Nanobody against Csx3 from Prosthecochloris marina: mutation notes

The binder covers a mixed patch of its target, with the edge of a strand in the middle and loops on either side. One loop carries glycine, an acidic residue and a proline, and runs into a helix. The other is rich in glycine and proline and leads into a second helix, with an exposed tyrosine and another proline close by. The surface is therefore partly greasy, partly polar, and well supplied with exposed backbone. The target is the CRISPR-associated protein Csx3 from Prosthecochloris marina, possibly one domain of it, and the binder is a single-domain antibody (VHH) of 120 residues. Every structure and every outcome on this page is computed; none has been measured in a laboratory. Residues are numbered sequentially along each chain as shown, not by an antibody scheme.

Target sequence: MEVYKIDLENNNILQLCMGDVPAQNDVLVQTVEKKLDELIAAKKIYGGEIIKINGPATLPIAFVLAHKLNHLYEAVAMYDPKLSKYVIVITHGPKYRVGDLVD

Starting binder: DVQLVESGGGLVQAGGSLGLSCAASGTLSSFNQMGWYRQAPGKQREMVATSASGFRPNYADSAKGRFTISRDNAKNTVYLQMNSLKPEDTAVYYCNYIAIDLFEGYDAYWGQGTQVTVSS

Predicted structure:
Amino acid sequence: MEVYKIDLENNNILQLCMGDVPAQNDVLVQTVEKKLDELIAAKKIYGGEIIKINGPATLPIAFVLAHKLNHLYEAVAMYDPKLSKYVIVITHGPKYRVGDLVD
Amino acid sequence: DVQLVESGGGLVQAGGSLGLSCAASGTLSSFNQMGWYRQAPGKQREMVATSASGFRPNYADSAKGRFTISRDNAKNTVYLQMNSLKPEDTAVYYCNYIAIDLFEGYDAYWGQGTQVTVSS
């Protein structure tokens, strides 16, 4: 019974899905913040070169994701279903540029 | 309002296969998540697989490698192909539809469920 699910796959893919309990963004963003803090405390999220994000989100959820992950990774990418690739949305250089497509 | 109709459940021997389908109708959202949950007697309902609007599907650990979710967007229908079935897969399987709004969150709708029974 959850409002939103976040799992980490292969240490660099964040899998998102809507949960089975409907909620508005006030509860959703609190849930995302808590789940990310738990993954960080458990050292499952610990930083690296790139984090790839797959799955549906609302715009407020995307801001929480960016805020929590920005300083941990050289780059953050989000999956674009039409391109069937991850799009670099945050980068600290120099390996990646915003808009780059990665697998 | 969204209405969901599941089909494809039944009795199958262990090691066998079943395909489930769920057709959505009504006031549908272009941004949505469809998925399958299951509930065995005396257990909590658990996610099996989800597929959101062209994103890569998400699977429960118990389903990985055996089950495949797919969608026919023209028919607003989601499918679950279940292979290598085990008695532990016995449950009522529910279709779930989530209408997602980028600014407001989401609404959830449920089907009536279809029984899957896997015999030894």
């Amino acid at each position: 019974m959850e409002v939103y699910k976040i799992d980490l796959e292969n240490n660099n893919i964040l899998q998102l899905c809507m949960g089975d309990v409907p909620a508005q963004n006030d509860v959703l963003v609190q849930t995302v913040e808590k789940k990310l803090d738990e993954l960080i405390a458990a050292k499952k999220i610990y930083g690296g070169e790139i984090i790839k994000i797959n799955g549906p989100a609302t715009l407020p959820i995307a801001f929480v994701l960016a805020h929590k992950l920005n300083h941990l990774y050289e780059a953050v990418a989000m999956y674009d279903p039409k391109l069937s690739k991850y799009v670099i949305v945050i980068t600290h250089g120099p390996k990646y540029r915003v808009g780059d497509l990665v697998d | 309002d969204v209405q969901l109709v599941e089909s494809g459940g039944g009795l199958v021997q262990a090691g066998g296969s079943l395909g489930l389908s769920c057709a959505a109708s009504g006031t549908l959202s272009s941004f949505n998540q469809m998925g399958w949950y299951r509930q065995a007697p005396g257990k909590q309902r658990e996610m099996v697989a989800t597929s959101a609007s062209g994103f890569r599907p998400n699977y429960a650990d118990s389903a990985k490698g055996r089950f495949t979710i797919s969608r026919d967007n023209a028919k607003n229908t989601v499918y679950l192909q279940m292979n290598s079935l085990k008695p532990e897969d016995t449950a009522v399987y529910y279709c779930n539809y989530i209408a997602i709004d980028l600014f407001e969150g989401y609404d959830a709708y449920w089907g009536q469920g279809t029984q899957v029974t896997v015999s030894s």

In the starting model, all three CDRs of the binder touch the target. From CDR1, the side chain of Q33 hydrogen-bonds to the backbone of target M18. From CDR2, F55 lies across target N54, G55, P56, Y79 and P81. CDR3 supplies I98 and I100 against M18, L102 and F103 against L59, and Y106 and A108 near P22. Each step below changes one binder residue in the incumbent, the best design so far.

Step 1 is the mutation A52V, in CDR2. Predicted binding is reduced, and the incumbent stays. In the incumbent, the small A52 side chain sits against target P56. With valine there, the model no longer settles on a dependable pose, so the new contacts can't be read. Valine is just as nonpolar as alanine but bulkier, so a likely reason is that there is little spare room beside P56.

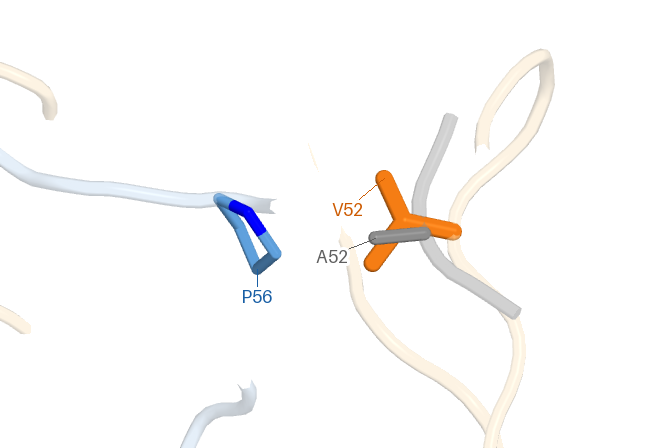
Close-up of A52V with target residue P56; the old side chain is gray, the new one orange and the target's residue blue. These views use one predicted model apiece and draw its polar contacts as dashes; a bond that most other predictions lack is treated as absent in the text.

Step 2 makes the mutation N58F, also in CDR2. It gives a much better predicted binder, which becomes the new incumbent. N58 only grazes target Q15, L16 and C17, whereas F58 lies firmly against all three and reaches K5 and D7 as well. Elsewhere in the binder, R45 forms a salt bridge with target D20 and M47 settles on C17. One less welcome change is that binder D61 comes close to target D7, and both are negatively charged. The gain probably comes from the large aromatic ring, which covers strand surface that the small, polar asparagine leaves mostly open.

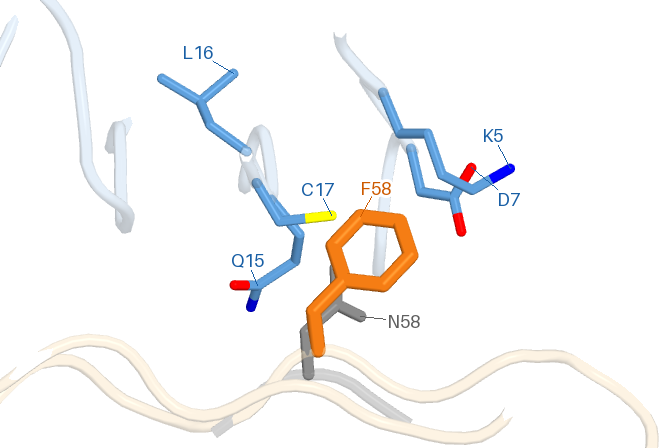
Close-up of N58F with target residues K5, D7, Q15, L16 and C17.

Step 3 tests F55R, at the CDR2 position that spans both target loops. Predicted binding is greatly reduced, so the N58F design remains the incumbent. F55 touches target N54, G55, P56, Y79 and P81, a set that includes two prolines and a tyrosine. Once arginine replaces it, the model gives no pose that can be trusted. A charged side chain is probably a poor substitute for an aromatic ring on such a largely uncharged surface.

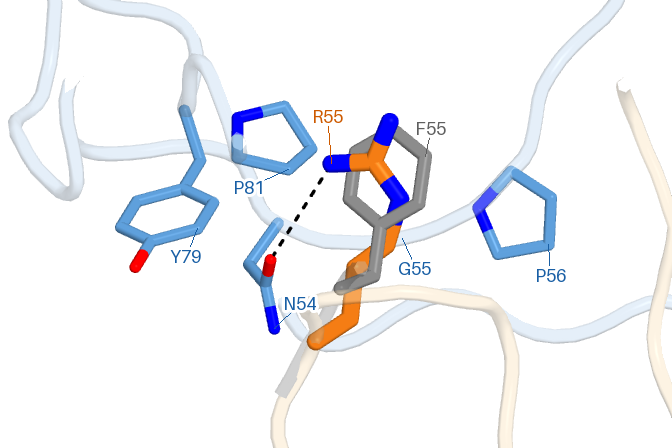
Close-up of F55R with target residues N54, G55, P56, Y79 and P81.

Step 4 returns to position 58 with F58V. This is a far poorer predicted binder, and phenylalanine is kept. V58 holds on to target Q15 but loses K5, D7, L16 and C17, and M47 comes away from C17. There are compensations: binder K64 forms a salt bridge with target E9, and D61 is no longer crowded against D7. They evidently don't make up for the loss. Valine is nonpolar too, so greasiness alone doesn't seem to be enough here; the size of the aromatic side chain probably matters.

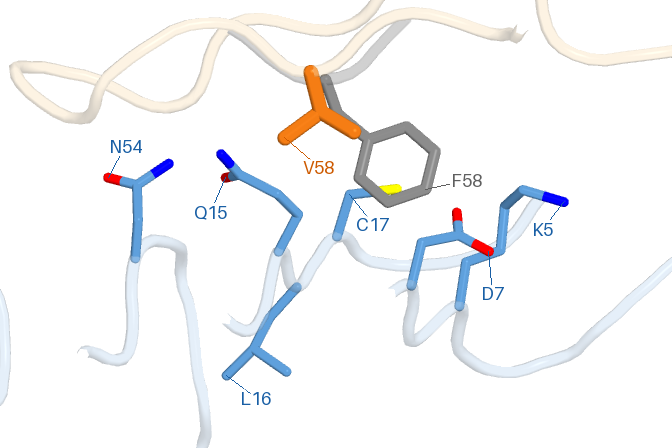
Close-up of F58V with target residues K5, D7, Q15, L16, C17 and N54.

Step 5 is Q33M, in CDR1. Predicted binding falls sharply, and the incumbent is unchanged. The Q33 side chain both rests on target M18 and hydrogen-bonds to its backbone. Methionine is of similar length but can't make that hydrogen bond, which is the likeliest reason for the drop. The model offers no reliable pose for the mutant, so its actual contacts remain unknown.

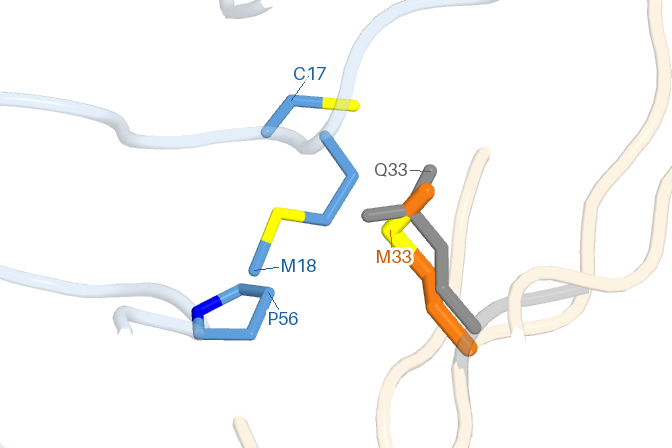
Close-up of Q33M with target residues C17, M18 and P56.

Step 6 brings A108P, near the end of CDR3. Predicted binding is improved, and the mutation is carried forward. A108 touches only target P22; P108 keeps that contact and adds D20, while the neighbouring D107 also comes to rest on P22. The change has costs elsewhere, since F31 leaves P56, M47 leaves C17, and the backbone hydrogen bond from E104 to Q24 disappears. Proline offers more nonpolar surface than alanine, which may help against P22, although the mixed changes elsewhere make this a tentative reading.

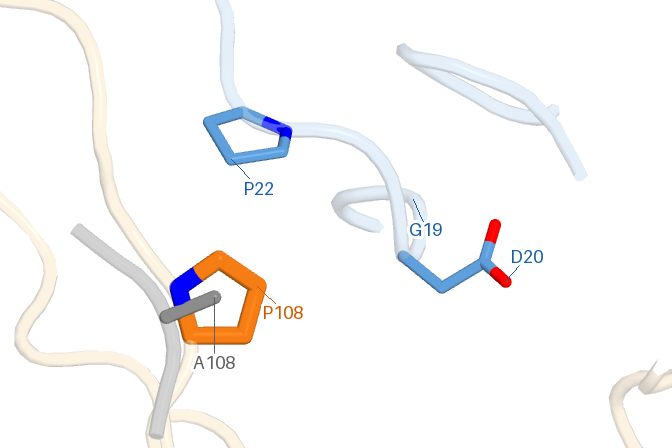
Close-up of A108P with target residues G19, D20 and P22.

Step 7 is Y106K, two residues earlier in CDR3. The result is a better predicted binder and a new incumbent, now carrying N58F, A108P and Y106K. The contacts would not suggest it. In the previous incumbent, the Y106 side chain hydrogen-bonds to the backbone of target V3 and G19 and lies against M18, G19 and L28, while its backbone pairs with that of A23. K106 has no lasting contact with the target at all. The backbone of G105 gains a hydrogen bond to Q24, but P108 gives up D20. This one new bond hardly accounts for the improvement, so the reason stays open.

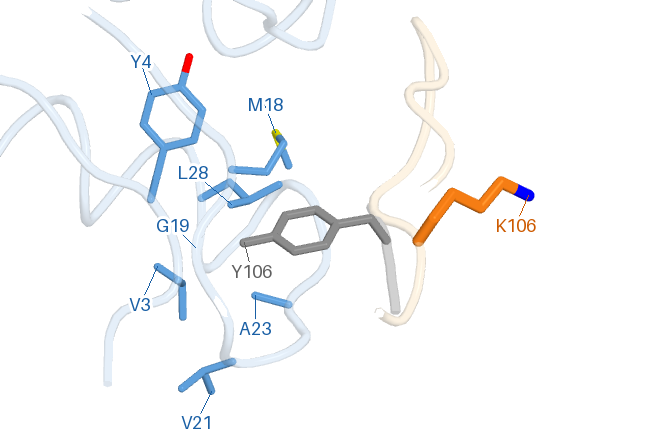
Close-up of Y106K with target residues V3, Y4, M18, G19, V21, A23 and L28.

Step 8 goes back to CDR1 with Q33V. Predicted binding is again greatly reduced, and glutamine stays. As with methionine, the model finds no trustworthy pose. Valine is shorter and methionine is similar in length to glutamine, yet both fail in the prediction; what they share is a nonpolar side chain that can't replace the hydrogen bond to the backbone of target M18. That shared lack is the simplest explanation.

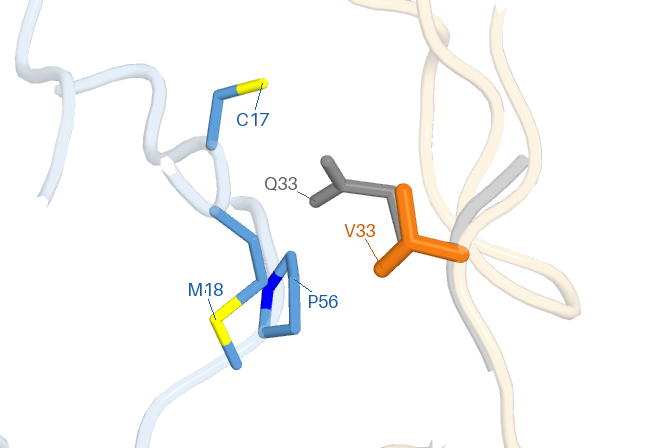
Close-up of Q33V with target residues C17, M18 and P56.

Step 9 tries F55G in CDR2. It is a poorer predicted binder than the incumbent, though the drop is not as severe as the one arginine caused at this position in the earlier background. Glycine leaves only faint contact with target N54, Y79 and P81, and none with G55 or P56. F58 gains a contact with I6, and K64 forms a salt bridge with D7, but neither rescues the design. The likely cause is simply the missing side chain, which leaves the surface between the two loops largely uncovered.

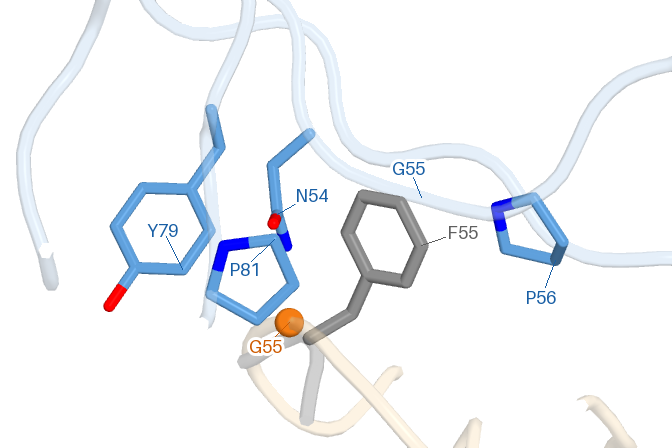
Close-up of F55G with target residues N54, G55, P56, Y79 and P81.

Step 10 is T50L, at the start of CDR2. Predicted binding is reduced, and threonine is retained. T50 makes only slight contact with target C17, while L50 sits properly against both C17 and K5. On contacts alone the mutant looks stronger, so they don't explain the result.

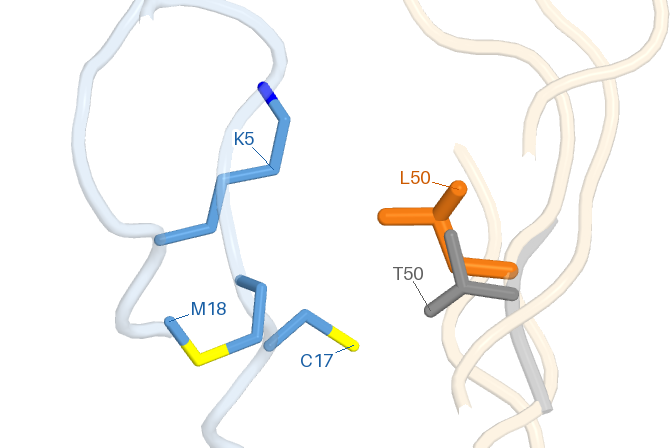
Close-up of T50L with target residues K5, C17 and M18.

Step 11 puts proline in the middle of CDR3 with I100P. Predicted binding is about the same, and the incumbent stays. I100 rests on target M18 and P56, and P100 holds neither. The loop around it rearranges: L102 leaves L59, losing both its packing and its backbone hydrogen bond there, and moves onto M18 and P22. F103 loses its backbone hydrogen bond to N25, and K64 gains a salt bridge with D7. These gains and losses may roughly cancel.

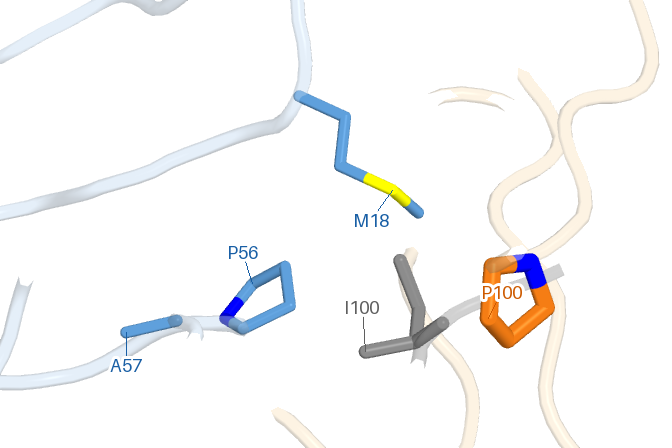
Close-up of I100P with target residues M18, P56 and A57.

Step 12 is G54W in CDR2, right beside F55. Predicted binding is reduced, and glycine stays. G54 barely reaches target Y79 and P81. W54 makes a solid contact with P81, but F55 loses its hold on P56. A plausible reading is that the bulky ring disturbs its neighbour, so that the new contact comes at the expense of an established one.

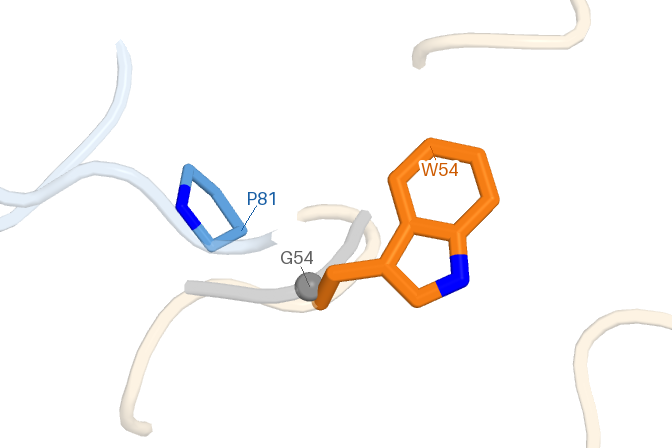
Close-up of G54W with target residue P81.

Step 13 tests R56A, on the other side of F55. Predicted binding is essentially unchanged, and the mutation is not adopted. R56 rests on target N54 and Y79, and its backbone hydrogen-bonds to N54. Alanine loses the packing but keeps the hydrogen bond, as it can, because that bond doesn't involve the side chain. F58 also picks up I6, and K64 a salt bridge with D7. The arginine side chain therefore seems to add little here.

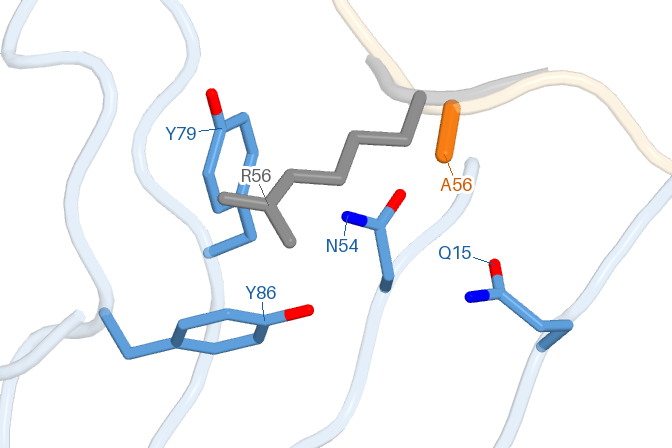
Close-up of R56A with target residues Q15, N54, Y79 and Y86.

Step 14 is I100T, in CDR3. It scarcely alters predicted binding, and the incumbent remains. T100 keeps the contact with target P56 but gives up M18. Threonine is smaller and more polar than isoleucine, and this spot appears to tolerate both differences.

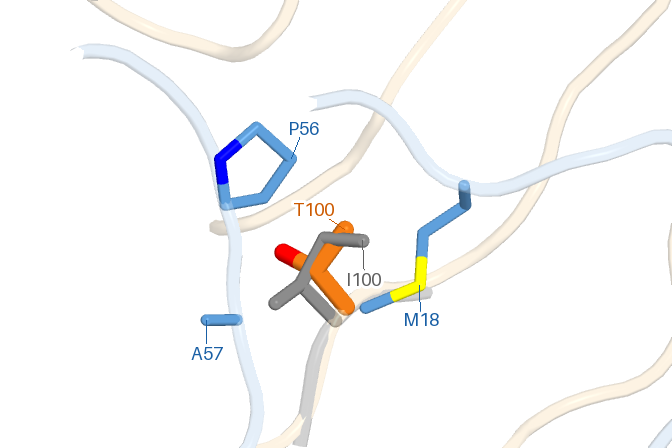
Close-up of I100T with target residues M18, P56 and A57.

Step 15 is G105Y, also in CDR3. This is a poorer predicted binder, and glycine is kept. The backbone hydrogen bond from G105 to target Q24 is lost. In exchange, Y105 spreads over Y4, M18, A57 and T58, its side chain hydrogen-bonds to the backbone of P56, and K64 forms a salt bridge with D7. With so much gained and so little lost, the contacts don't account for the result.

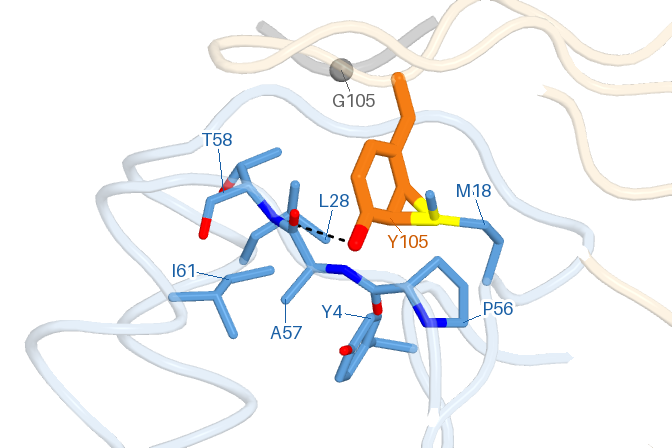
Close-up of G105Y with target residues Y4, M18, L28, P56, A57, T58 and I61.

Step 16 is I100V. Predicted binding is about the same as the incumbent's, which therefore stands. V100 keeps target P56 and loses M18, just as threonine does. Valine is only slightly smaller than isoleucine, so a small effect is unsurprising.

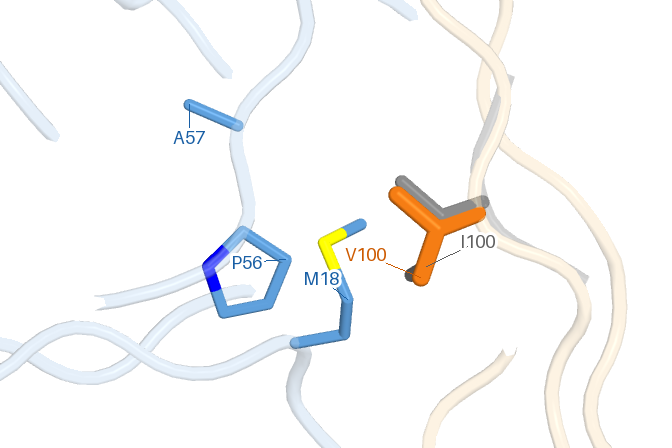
Close-up of I100V with target residues M18, P56 and A57.

The best design overall is the incumbent from step 7, which differs from the starting binder by N58F, A108P and Y106K. It is a far better predicted binder than the start, with a confidently modelled interface.

Final binder: DVQLVESGGGLVQAGGSLGLSCAASGTLSSFNQMGWYRQAPGKQREMVATSASGFRPFYADSAKGRFTISRDNAKNTVYLQMNSLKPEDTAVYYCNYIAIDLFEGKDPYWGQGTQVTVSS

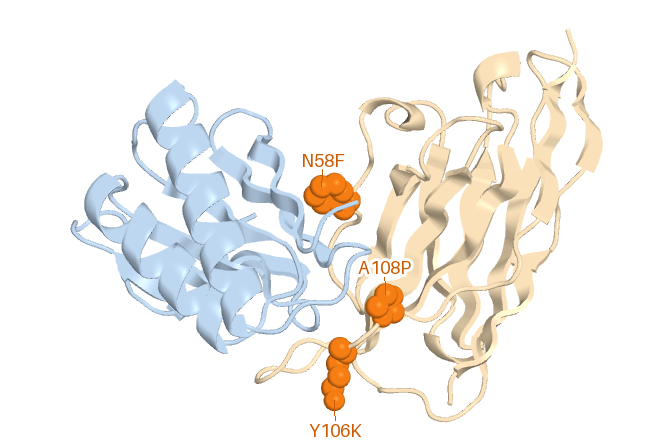
The whole final complex, with the target in pale blue, the binder in pale orange and the side chains that differ from the start as orange spheres.

What this target wants, as far as the predictions go, is first of all two aromatic side chains from CDR2. Position 58 favors phenylalanine, which covers K5, D7, Q15, L16 and C17 on the target; asparagine and valine are both much poorer there. Position 55 also favors phenylalanine, lying across N54, G55, P56, Y79 and P81, while glycine is worse and arginine appears worse still. In CDR1, position 33 needs a side chain that can hydrogen-bond to the backbone of M18, as glutamine does; nonpolar methionine and valine are strongly disfavored. In CDR3, proline at 108 is preferred to alanine beside P22, and lysine at 106 to tyrosine, though the reason for the latter is unclear. Position 100 is permissive, since isoleucine, valine, threonine and proline all come out about equal, and arginine at 56 can become alanine at little predicted cost. The predictions advise against adding bulk at 52, 50, 54 or 105, even though three of those larger side chains gain contacts in the model. More contact, on this surface, is not a reliable sign of better predicted binding.